Fitting a minibinder to a weevil globin

A leucine at the end of a helix marks this site on the target, a globin domain-containing protein from Curculionoidea, the weevils. The first two helices of a 69-residue minibinder both reach it in the starting design. Every structure and every change in binding described here comes from computation, not from measurement.

Target sequence: MGVYVSQLWGTGRTDDADPVTGLTSRDKYLITKTWARLSNGDAAVQTGVAIFLALFKKHPKYHQLFPFRDTPLEELPKNNRFRAHCVSLMYSFTSIVQNIENTVLLQELLTKQGVAHVPRKVPVHAYEELRIVLMELFSTLMNDEEQKSWEKFLKLGFSIISDGATKASEKI

Starting binder: MSEEEEFFERLFSLFMKLLEEDAEKAIEVFESFRSRVSSGFFSPSEKLRIFRELAEEVFSPEIVERVFS

Predicted structure:
Amino acid sequence: MGVYVSQLWGTGRTDDADPVTGLTSRDKYLITKTWARLSNGDAAVQTGVAIFLALFKKHPKYHQLFPFRDTPLEELPKNNRFRAHCVSLMYSFTSIVQNIENTVLLQELLTKQGVAHVPRKVPVHAYEELRIVLMELFSTLMNDEEQKSWEKFLKLGFSIISDGATKASEKI
Amino acid sequence: MSEEEEFFERLFSLFMKLLEEDAEKAIEVFESFRSRVSSGFFSPSEKLRIFRELAEEVFSPEIVERVFS
Repeated sequence: MGVYVSQLWGTGRTDDADPVTGLTSRDKYLITKTWARLSNGDAAVQTGVAIFLALFKKHPKYHQLFPFRDTPLEELPKNNRFRAHCVSLMYSFTSIVQNIENTVLLQELLTKQGVAHVPRKVPVHAYEELRIVLMELFSTLMNDEEQKSWEKFLKLGFSIISDGATKASEKI
Repeated sequence: MSEEEEFFERLFSLFMKLLEEDAEKAIEVFESFRSRVSSGFFSPSEKLRIFRELAEEVFSPEIVERVFS
């Protein structure tokens, strides 16, 4: 009990899970800290490149949804349309992580992402496939505690994104 | 900064450099590395050695020497 008080003050609490999101202060700290590492400066675009190439390698059908569908994977990192998409992905992630402390705003940002993907005809199950790819990438770059926080965060986030996309599709 | 944090920063830096050289090969090396280290217990220095060895299987010696220098 005394050890928990000292630990909680310095690196975030583990007994204060948000009743809606399930994220503790510790989860939010670890997610913010690790994301800063993966998105730092020049690495930001390259992290997006790694995410999309890993996704396209595992699920080639998603490559076919983009204007650069005829560009082979080996050439995508130099393709400016692809790089712009990587930048957009990384900004979306950063925006979401930066608001992780505000549950109401976080949920609205995630819903908006889901709605925004409806015109692109992204199938709802693609978010689960992306989540798996992200965890495969992140698990190797993070310790066990950080991975657990990210898995919790990604499951929450893609659930909200999927719900937003589903609701937007039904209104048509 | 802890030894663990230094390891993850170094691994990430190496992966980003390989990605710049050949992104498809870099992903292959990274996937092989993930599989290899999940099957055992390795120190940070052992993991970096394994990552280099896997890169040597796929990238030219010139590229590996430049990236891991």

That leucine is the target's Leu141, met by the binder's Phe8, Leu11, Phe12 and Phe30. The site also takes in a target helix bearing Gln46, Ala50 and Lys57. Each variant is made from the running best and compared with it, beginning with the starting binder.

What does M16L/I27V do, with one replacement in each contacting helix?

Prediction: The variant ranks worse and is set aside. Leu16 keeps the methionine's contact with target Gln46 and adds Ala43. Ile27 rests against target Leu53, whereas the shorter valine only grazes Leu53, Ala54 and Lys57. Looser packing may contribute, but the replacements cannot be judged separately.

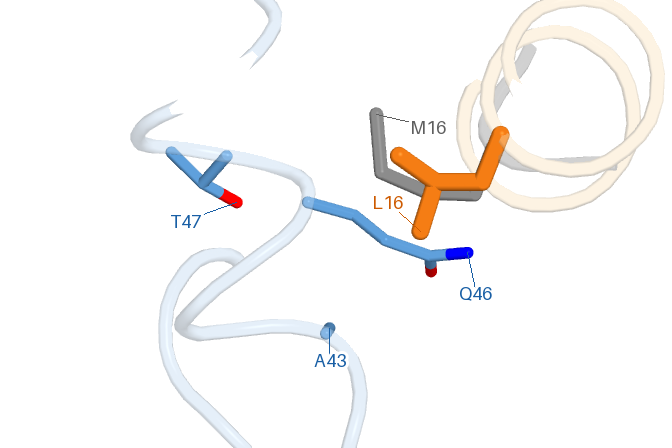
M16L, with the old side chain in gray, the new one in orange, and target Ala43, Gln46 and Thr47 in blue. These views use one predicted model apiece and draw its polar contacts as dashes; a bond that most other predictions lack is treated as absent in the text.

How does the binder respond to F12M/A23K?

Prediction: Predicted affinity decreases sharply, so the starting binder stays. Phe12, in the first helix, lies against target Leu38, Ala43 and Leu141, while Ala23, in the second, skims Leu53 and Pro77. The variant cannot be placed reliably, leaving its contacts unknown. Losing a broad nonpolar ring could be responsible, as could adding a long, charged lysine.

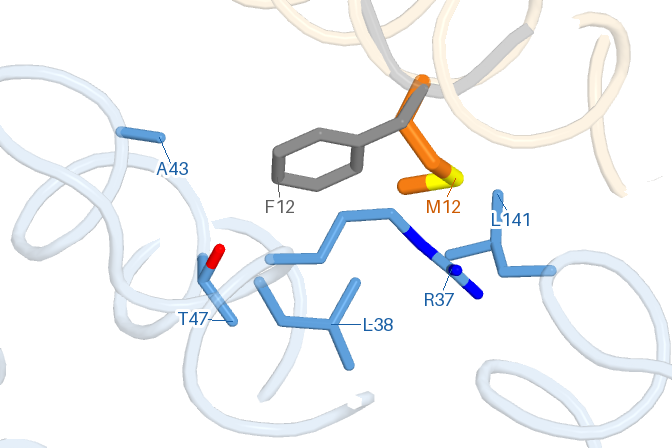
F12M, overlaid on the earlier design's pose, near target Leu38, Ala43 and Leu141.

What comes of I27V/F30L, both in the second helix?

Prediction: This pair ranks better and becomes the running best. Val27 sits against target Ala50 and Ala54 instead of Leu53. Leu30 retains the ring's contacts with target Thr140 and Leu141 but gives up Leu137. Smaller side chains may let the helix settle more comfortably, though neither can take the credit alone.

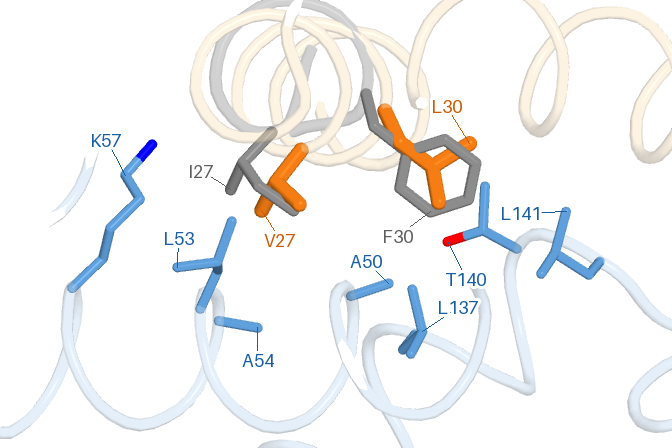
F30L and I27V among target Ala50, Leu53, Ala54, Leu137, Thr140 and Leu141.

What happens with F8A, near the start of the first helix?

Prediction: There is a large decrease in predicted affinity, and Phe8 stays. Its ring covers target Leu141, Met142 and Asn143, where a helix runs into a loop. With alanine, no dependable bound arrangement emerges. A methyl group is presumably too small to cover this patch.

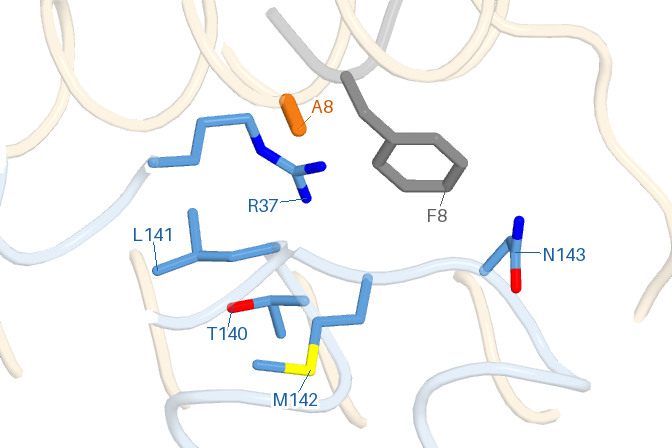
F8A beside target Leu141, Met142 and Asn143.

Where does E20N/F33Y leave the design?

Prediction: Predicted affinity increases, and both replacements are carried forward. Asn20 hydrogen-bonds to target Gln46 as the glutamate does, but without a charge, and Tyr33 leans on target Thr140 like the phenylalanine. Elsewhere, binder Glu24 and Val27 gain contact with target Glu74 and Leu53 respectively, while binder Leu30 loses Leu141. The replaced residues keep their partners, so the contacts offer no clear explanation.

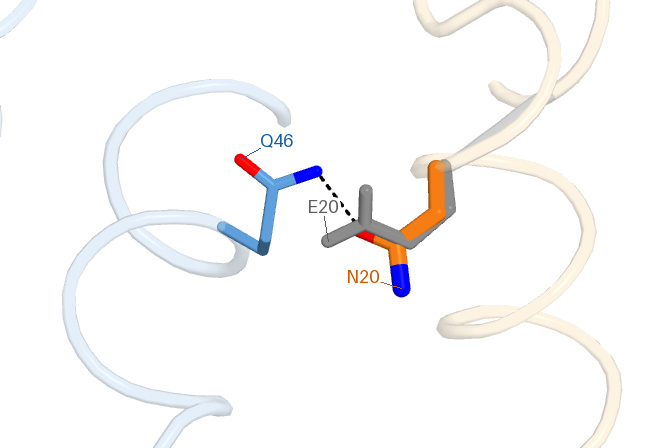
E20N next to target Gln46.

What is the effect of E5F/F12L in the first helix?

Prediction: The design ranks far worse and is dropped. The replacements remove Glu5's salt bridge to target Lys33 and the Phe12 ring that meets target Arg37, Leu38, Ala43 and Leu141. The resulting pose is too uncertain to read. Either loss could matter, although this is again a steep fall involving Phe12.

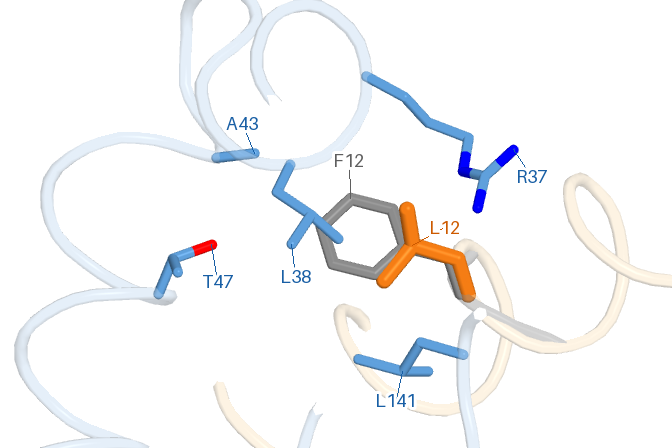
F12L, superimposed on the earlier design's pose, with target Arg37, Leu38, Ala43 and Leu141.

How does E24L fare in the second helix?

Prediction: It ranks better, and Leu24 joins the running best. Glu24 holds a negative charge close to the target's Glu74. Leucine still touches that residue and also reaches target Lys57 and Leu73. The gain probably comes from relieving repulsion while offering a nonpolar surface to Leu73 and the lysine's hydrocarbon stem.

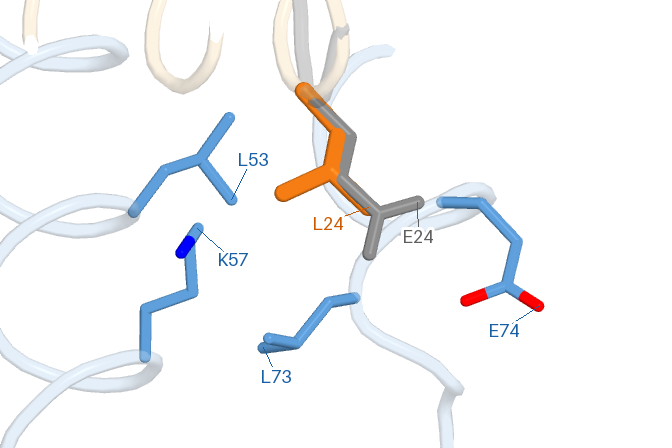
E24L facing target Leu53, Lys57, Leu73 and Glu74.

What follows from F8L/L19D, at opposite ends of the first helix?

Prediction: Computed affinity decreases greatly, and neither replacement is kept. Leu8 meets the same target residues as Phe8, with a smaller side chain. Asp19 keeps target Gln46 but loses Ala50, and binder Glu4 loses its hydrogen bond to target Asn143. A charge beside nonpolar Ala50 may be costly, as may thinner coverage at position 8.

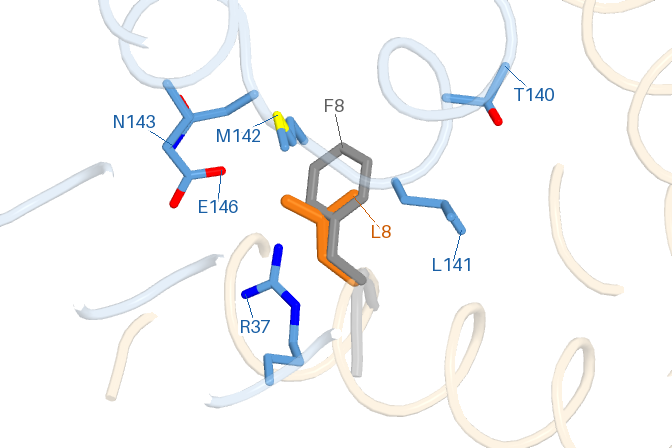
F8L near target Leu141, Met142 and Asn143.

Does L24I, an exchange of isomers, make a difference?

Prediction: The ranking is about the same, so Leu24 remains. Isoleucine keeps target Leu73 and trades Lys57 and Glu74 for Leu53. This position seems to accept either shape of uncharged, nonpolar side chain.

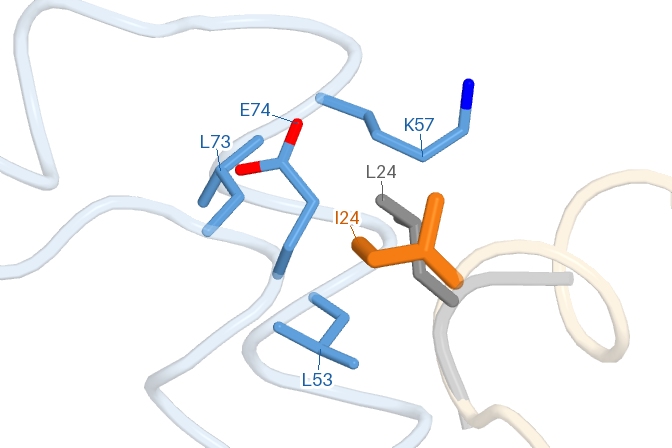
L24I with target Leu53, Lys57, Leu73 and Glu74.

And what about the combination F8W/L24I?

Prediction: Predicted affinity holds roughly steady, and the running best is unchanged. Ile24 behaves as it does alone. Trp8 covers the phenylalanine's patch and extends to target Arg37, while binder Leu11 slips away from Leu141. Since L24I alone is neutral, position 8 appears to tolerate a larger ring without profiting from it.

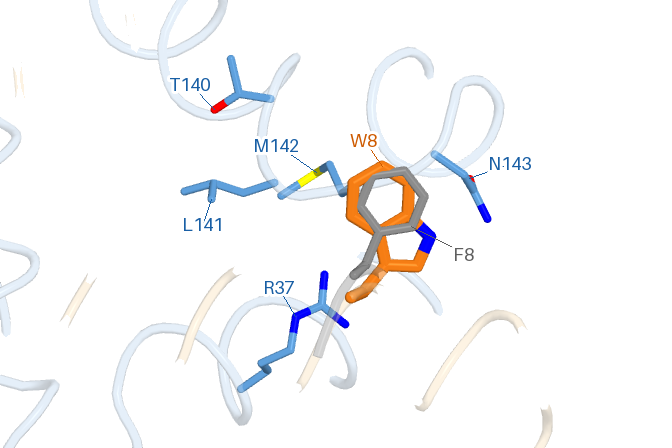
F8W alongside target Arg37, Leu141, Met142 and Asn143.

How does N20L/L24E compare?

Prediction: It ranks much worse and is discarded. Leu20 touches target Asp42 and Ala43, but its side chain cannot make Asn20's hydrogen bond to Gln46. Glu24 loses target Lys57 and Leu73 and returns a negative charge to Glu74's side. Undoing E24L likely explains part of the fall, and the missing hydrogen bond may add to it.

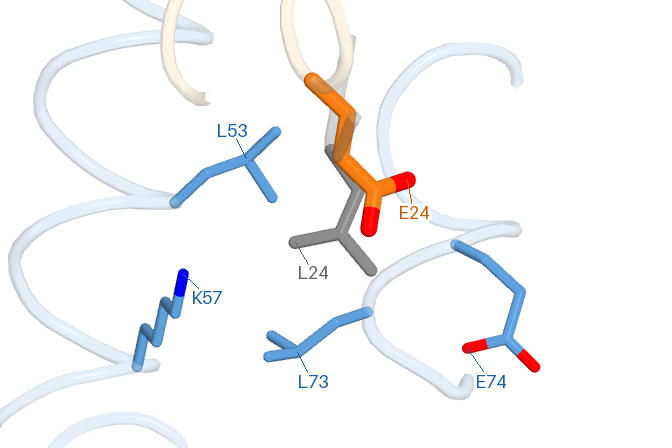
L24E near target Lys57, Leu73 and Glu74.

What if V27F puts a ring in the second helix?

Prediction: Predicted affinity decreases steeply, and Val27 is retained. Valine nestles among target Ala50, Leu53 and Ala54, whereas phenylalanine meets Ala54 and Lys57. Binder Leu24 and Glu28 both lose touch with that lysine. The ring is probably too bulky for the valine's niche and disturbs its neighbors.

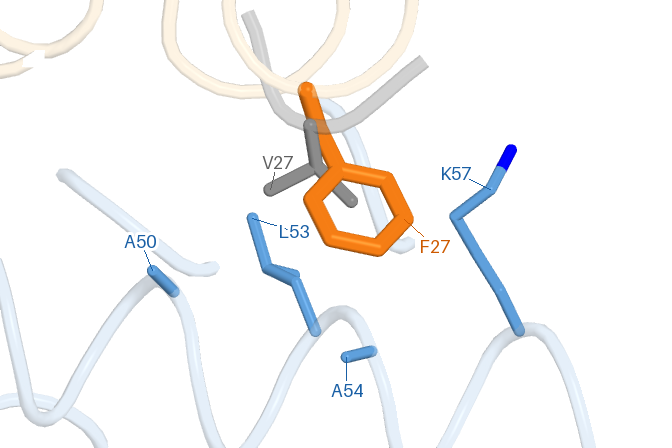
V27F against target Ala50, Leu53, Ala54 and Lys57.

What does L11A/L24I bring?

Prediction: This variant ranks far worse and goes no further. Leu11, in the first helix, presses against target Leu141, which alanine scarcely reaches. Ile24 meets target Leu53, Leu73 and Glu74, and binder Glu4 loses its hold on Asn143. Because L24I alone changes little, L11A is the likely cause, perhaps by leaving a gap beside Leu141.

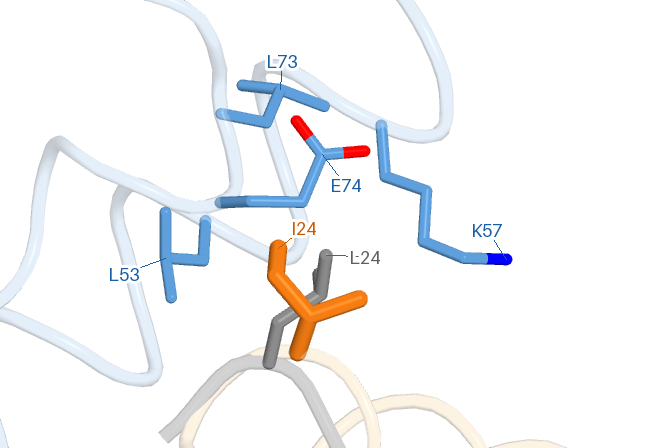
L24I beside target Leu53, Leu73 and Glu74.

What happens when L14A/S38Q alters both helices?

Prediction: There is little change in predicted affinity, and the pair is not adopted. Neither position has a lasting contact with the target before or after, which probably explains the result. Binder Leu11 does lose its contact with target Leu141, so that contact alone is an imperfect guide to the leucine's value.

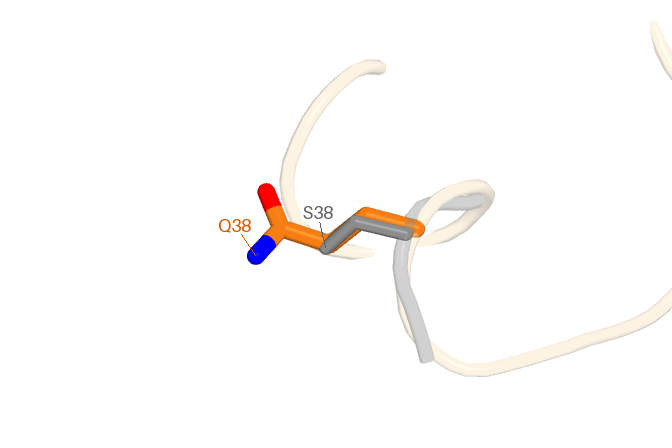
S38Q, with no target residue near enough to draw.

How does the first helix take F15Y/L19Q?

Prediction: Modelled affinity decreases, and the running best stands. Tyr15 keeps target Ala50 but loses Leu137. Gln19 stays against target Gln46 and hydrogen-bonds to its backbone, but lets go of Ala50. Both replacements bring polar groups to nonpolar contacts, and the new bond may not repay that cost.

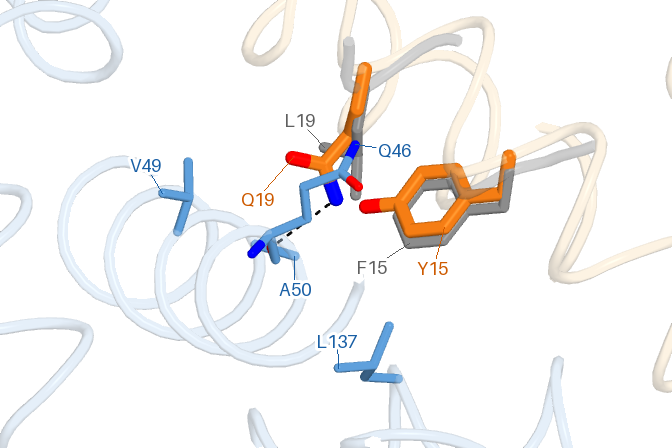
L19Q and F15Y with target Gln46, Val49, Ala50 and Leu137.

Where does F15W/E28D rank?

Prediction: It comes out about level with the running best, which stays. Trp15 keeps target Ala50 and Leu137 and adds Leu141, as binder Leu11 loses it. Asp28 turns the glutamate's simple contact with target Lys57 into a salt bridge. Gains and losses may cancel, and salt bridges often add little where water competes for the charges.

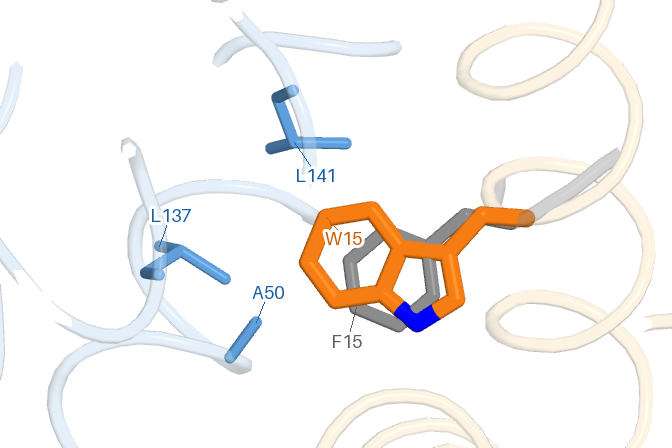
F15W among target Ala50, Leu137 and Leu141.

What results from A23V/Y33M in the second helix?

Prediction: Predicted affinity decreases by a wide margin, and both are left behind. Ala23 touches target Pro77, while valine instead meets Gln46, Val49 and Ala50. Met33 keeps the tyrosine's contact with target Thr140. Farther off, binder Glu4 loses Asn143 and binder Phe12 loses Ala43, suggesting a shift in how the binder sits. Either replacement could be responsible.

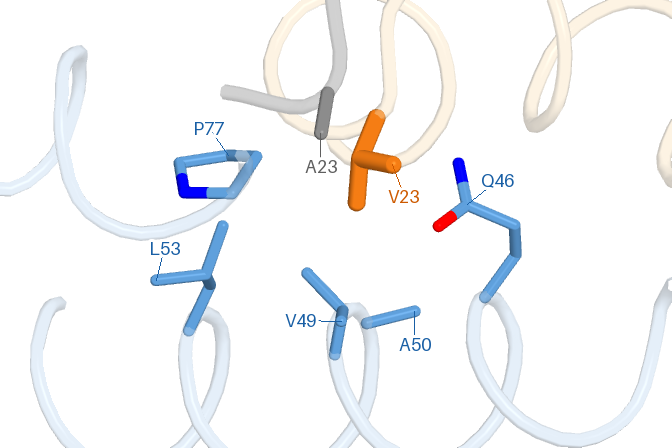
A23V near target Gln46, Val49, Ala50 and Pro77.

What does R34F do in the same helix?

Prediction: The variant ranks worse, so Arg34 stays. Arginine lies along target Glu136 and Thr140, while phenylalanine exchanges Glu136 for Ser139. Binder Phe15 also loses target Leu137. A positive side chain plausibly suits the acidic Glu136 better, even without a salt bridge.

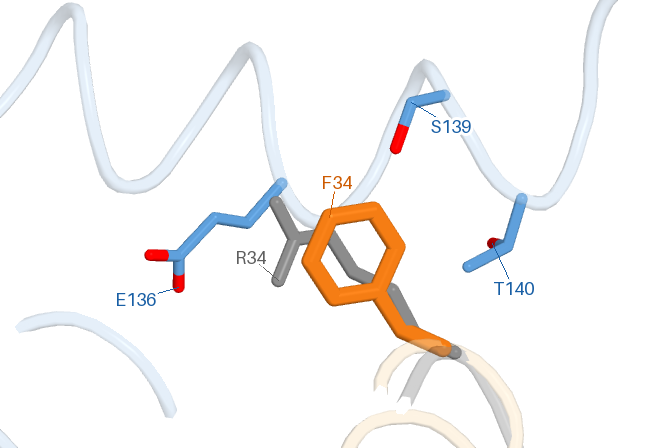
R34F beside target Glu136, Ser139 and Thr140.

The best design overall carries E20N/E24L/I27V/F30L/F33Y. It ranks far better than the start, and its interface is predicted with confidence.

Final binder: MSEEEEFFERLFSLFMKLLNEDALKAVEVLESYRSRVSSGFFSPSEKLRIFRELAEEVFSPEIVERVFS

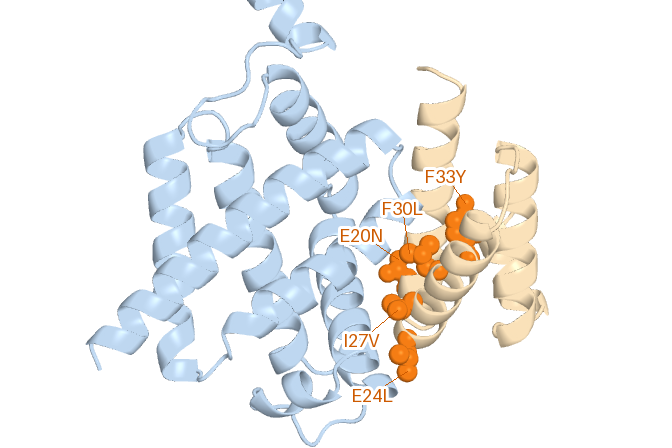
The whole final complex, with the target pale blue, the binder pale orange and side chains that differ from the start as orange spheres.

The predictions favor a binder whose first helix presents large nonpolar side chains around the target's Leu141. Binder position 8 suits phenylalanine or tryptophan, and position 11 prefers leucine to alanine. Phe12 looks worth keeping, although it is only ever replaced alongside another residue. Paired replacements likewise point to phenylalanine or tryptophan at 15 and leucine at 19, facing target Ala50.

In the second helix, they favor leucine or isoleucine at 24, beside target Leu73 and Glu74, and a compact valine at 27. Ala23, Leu30 and Tyr33 belong to the best combination, with their separate contributions unresolved. Around this core, the best design keeps polar partners: binder Glu4, Glu5, Asn20, Glu31 and Arg34 meet target Asn143, Lys33, Gln46, Lys57 and Glu136, respectively.

For predicted affinity, the things to avoid in the binder are alanine at 8 or 11, a negative charge at 24, phenylalanine at 27 or 34, and probably polar side chains at 19. The predictions favor nonpolar groups sized to the available space, bordered by charges compatible with the target's own.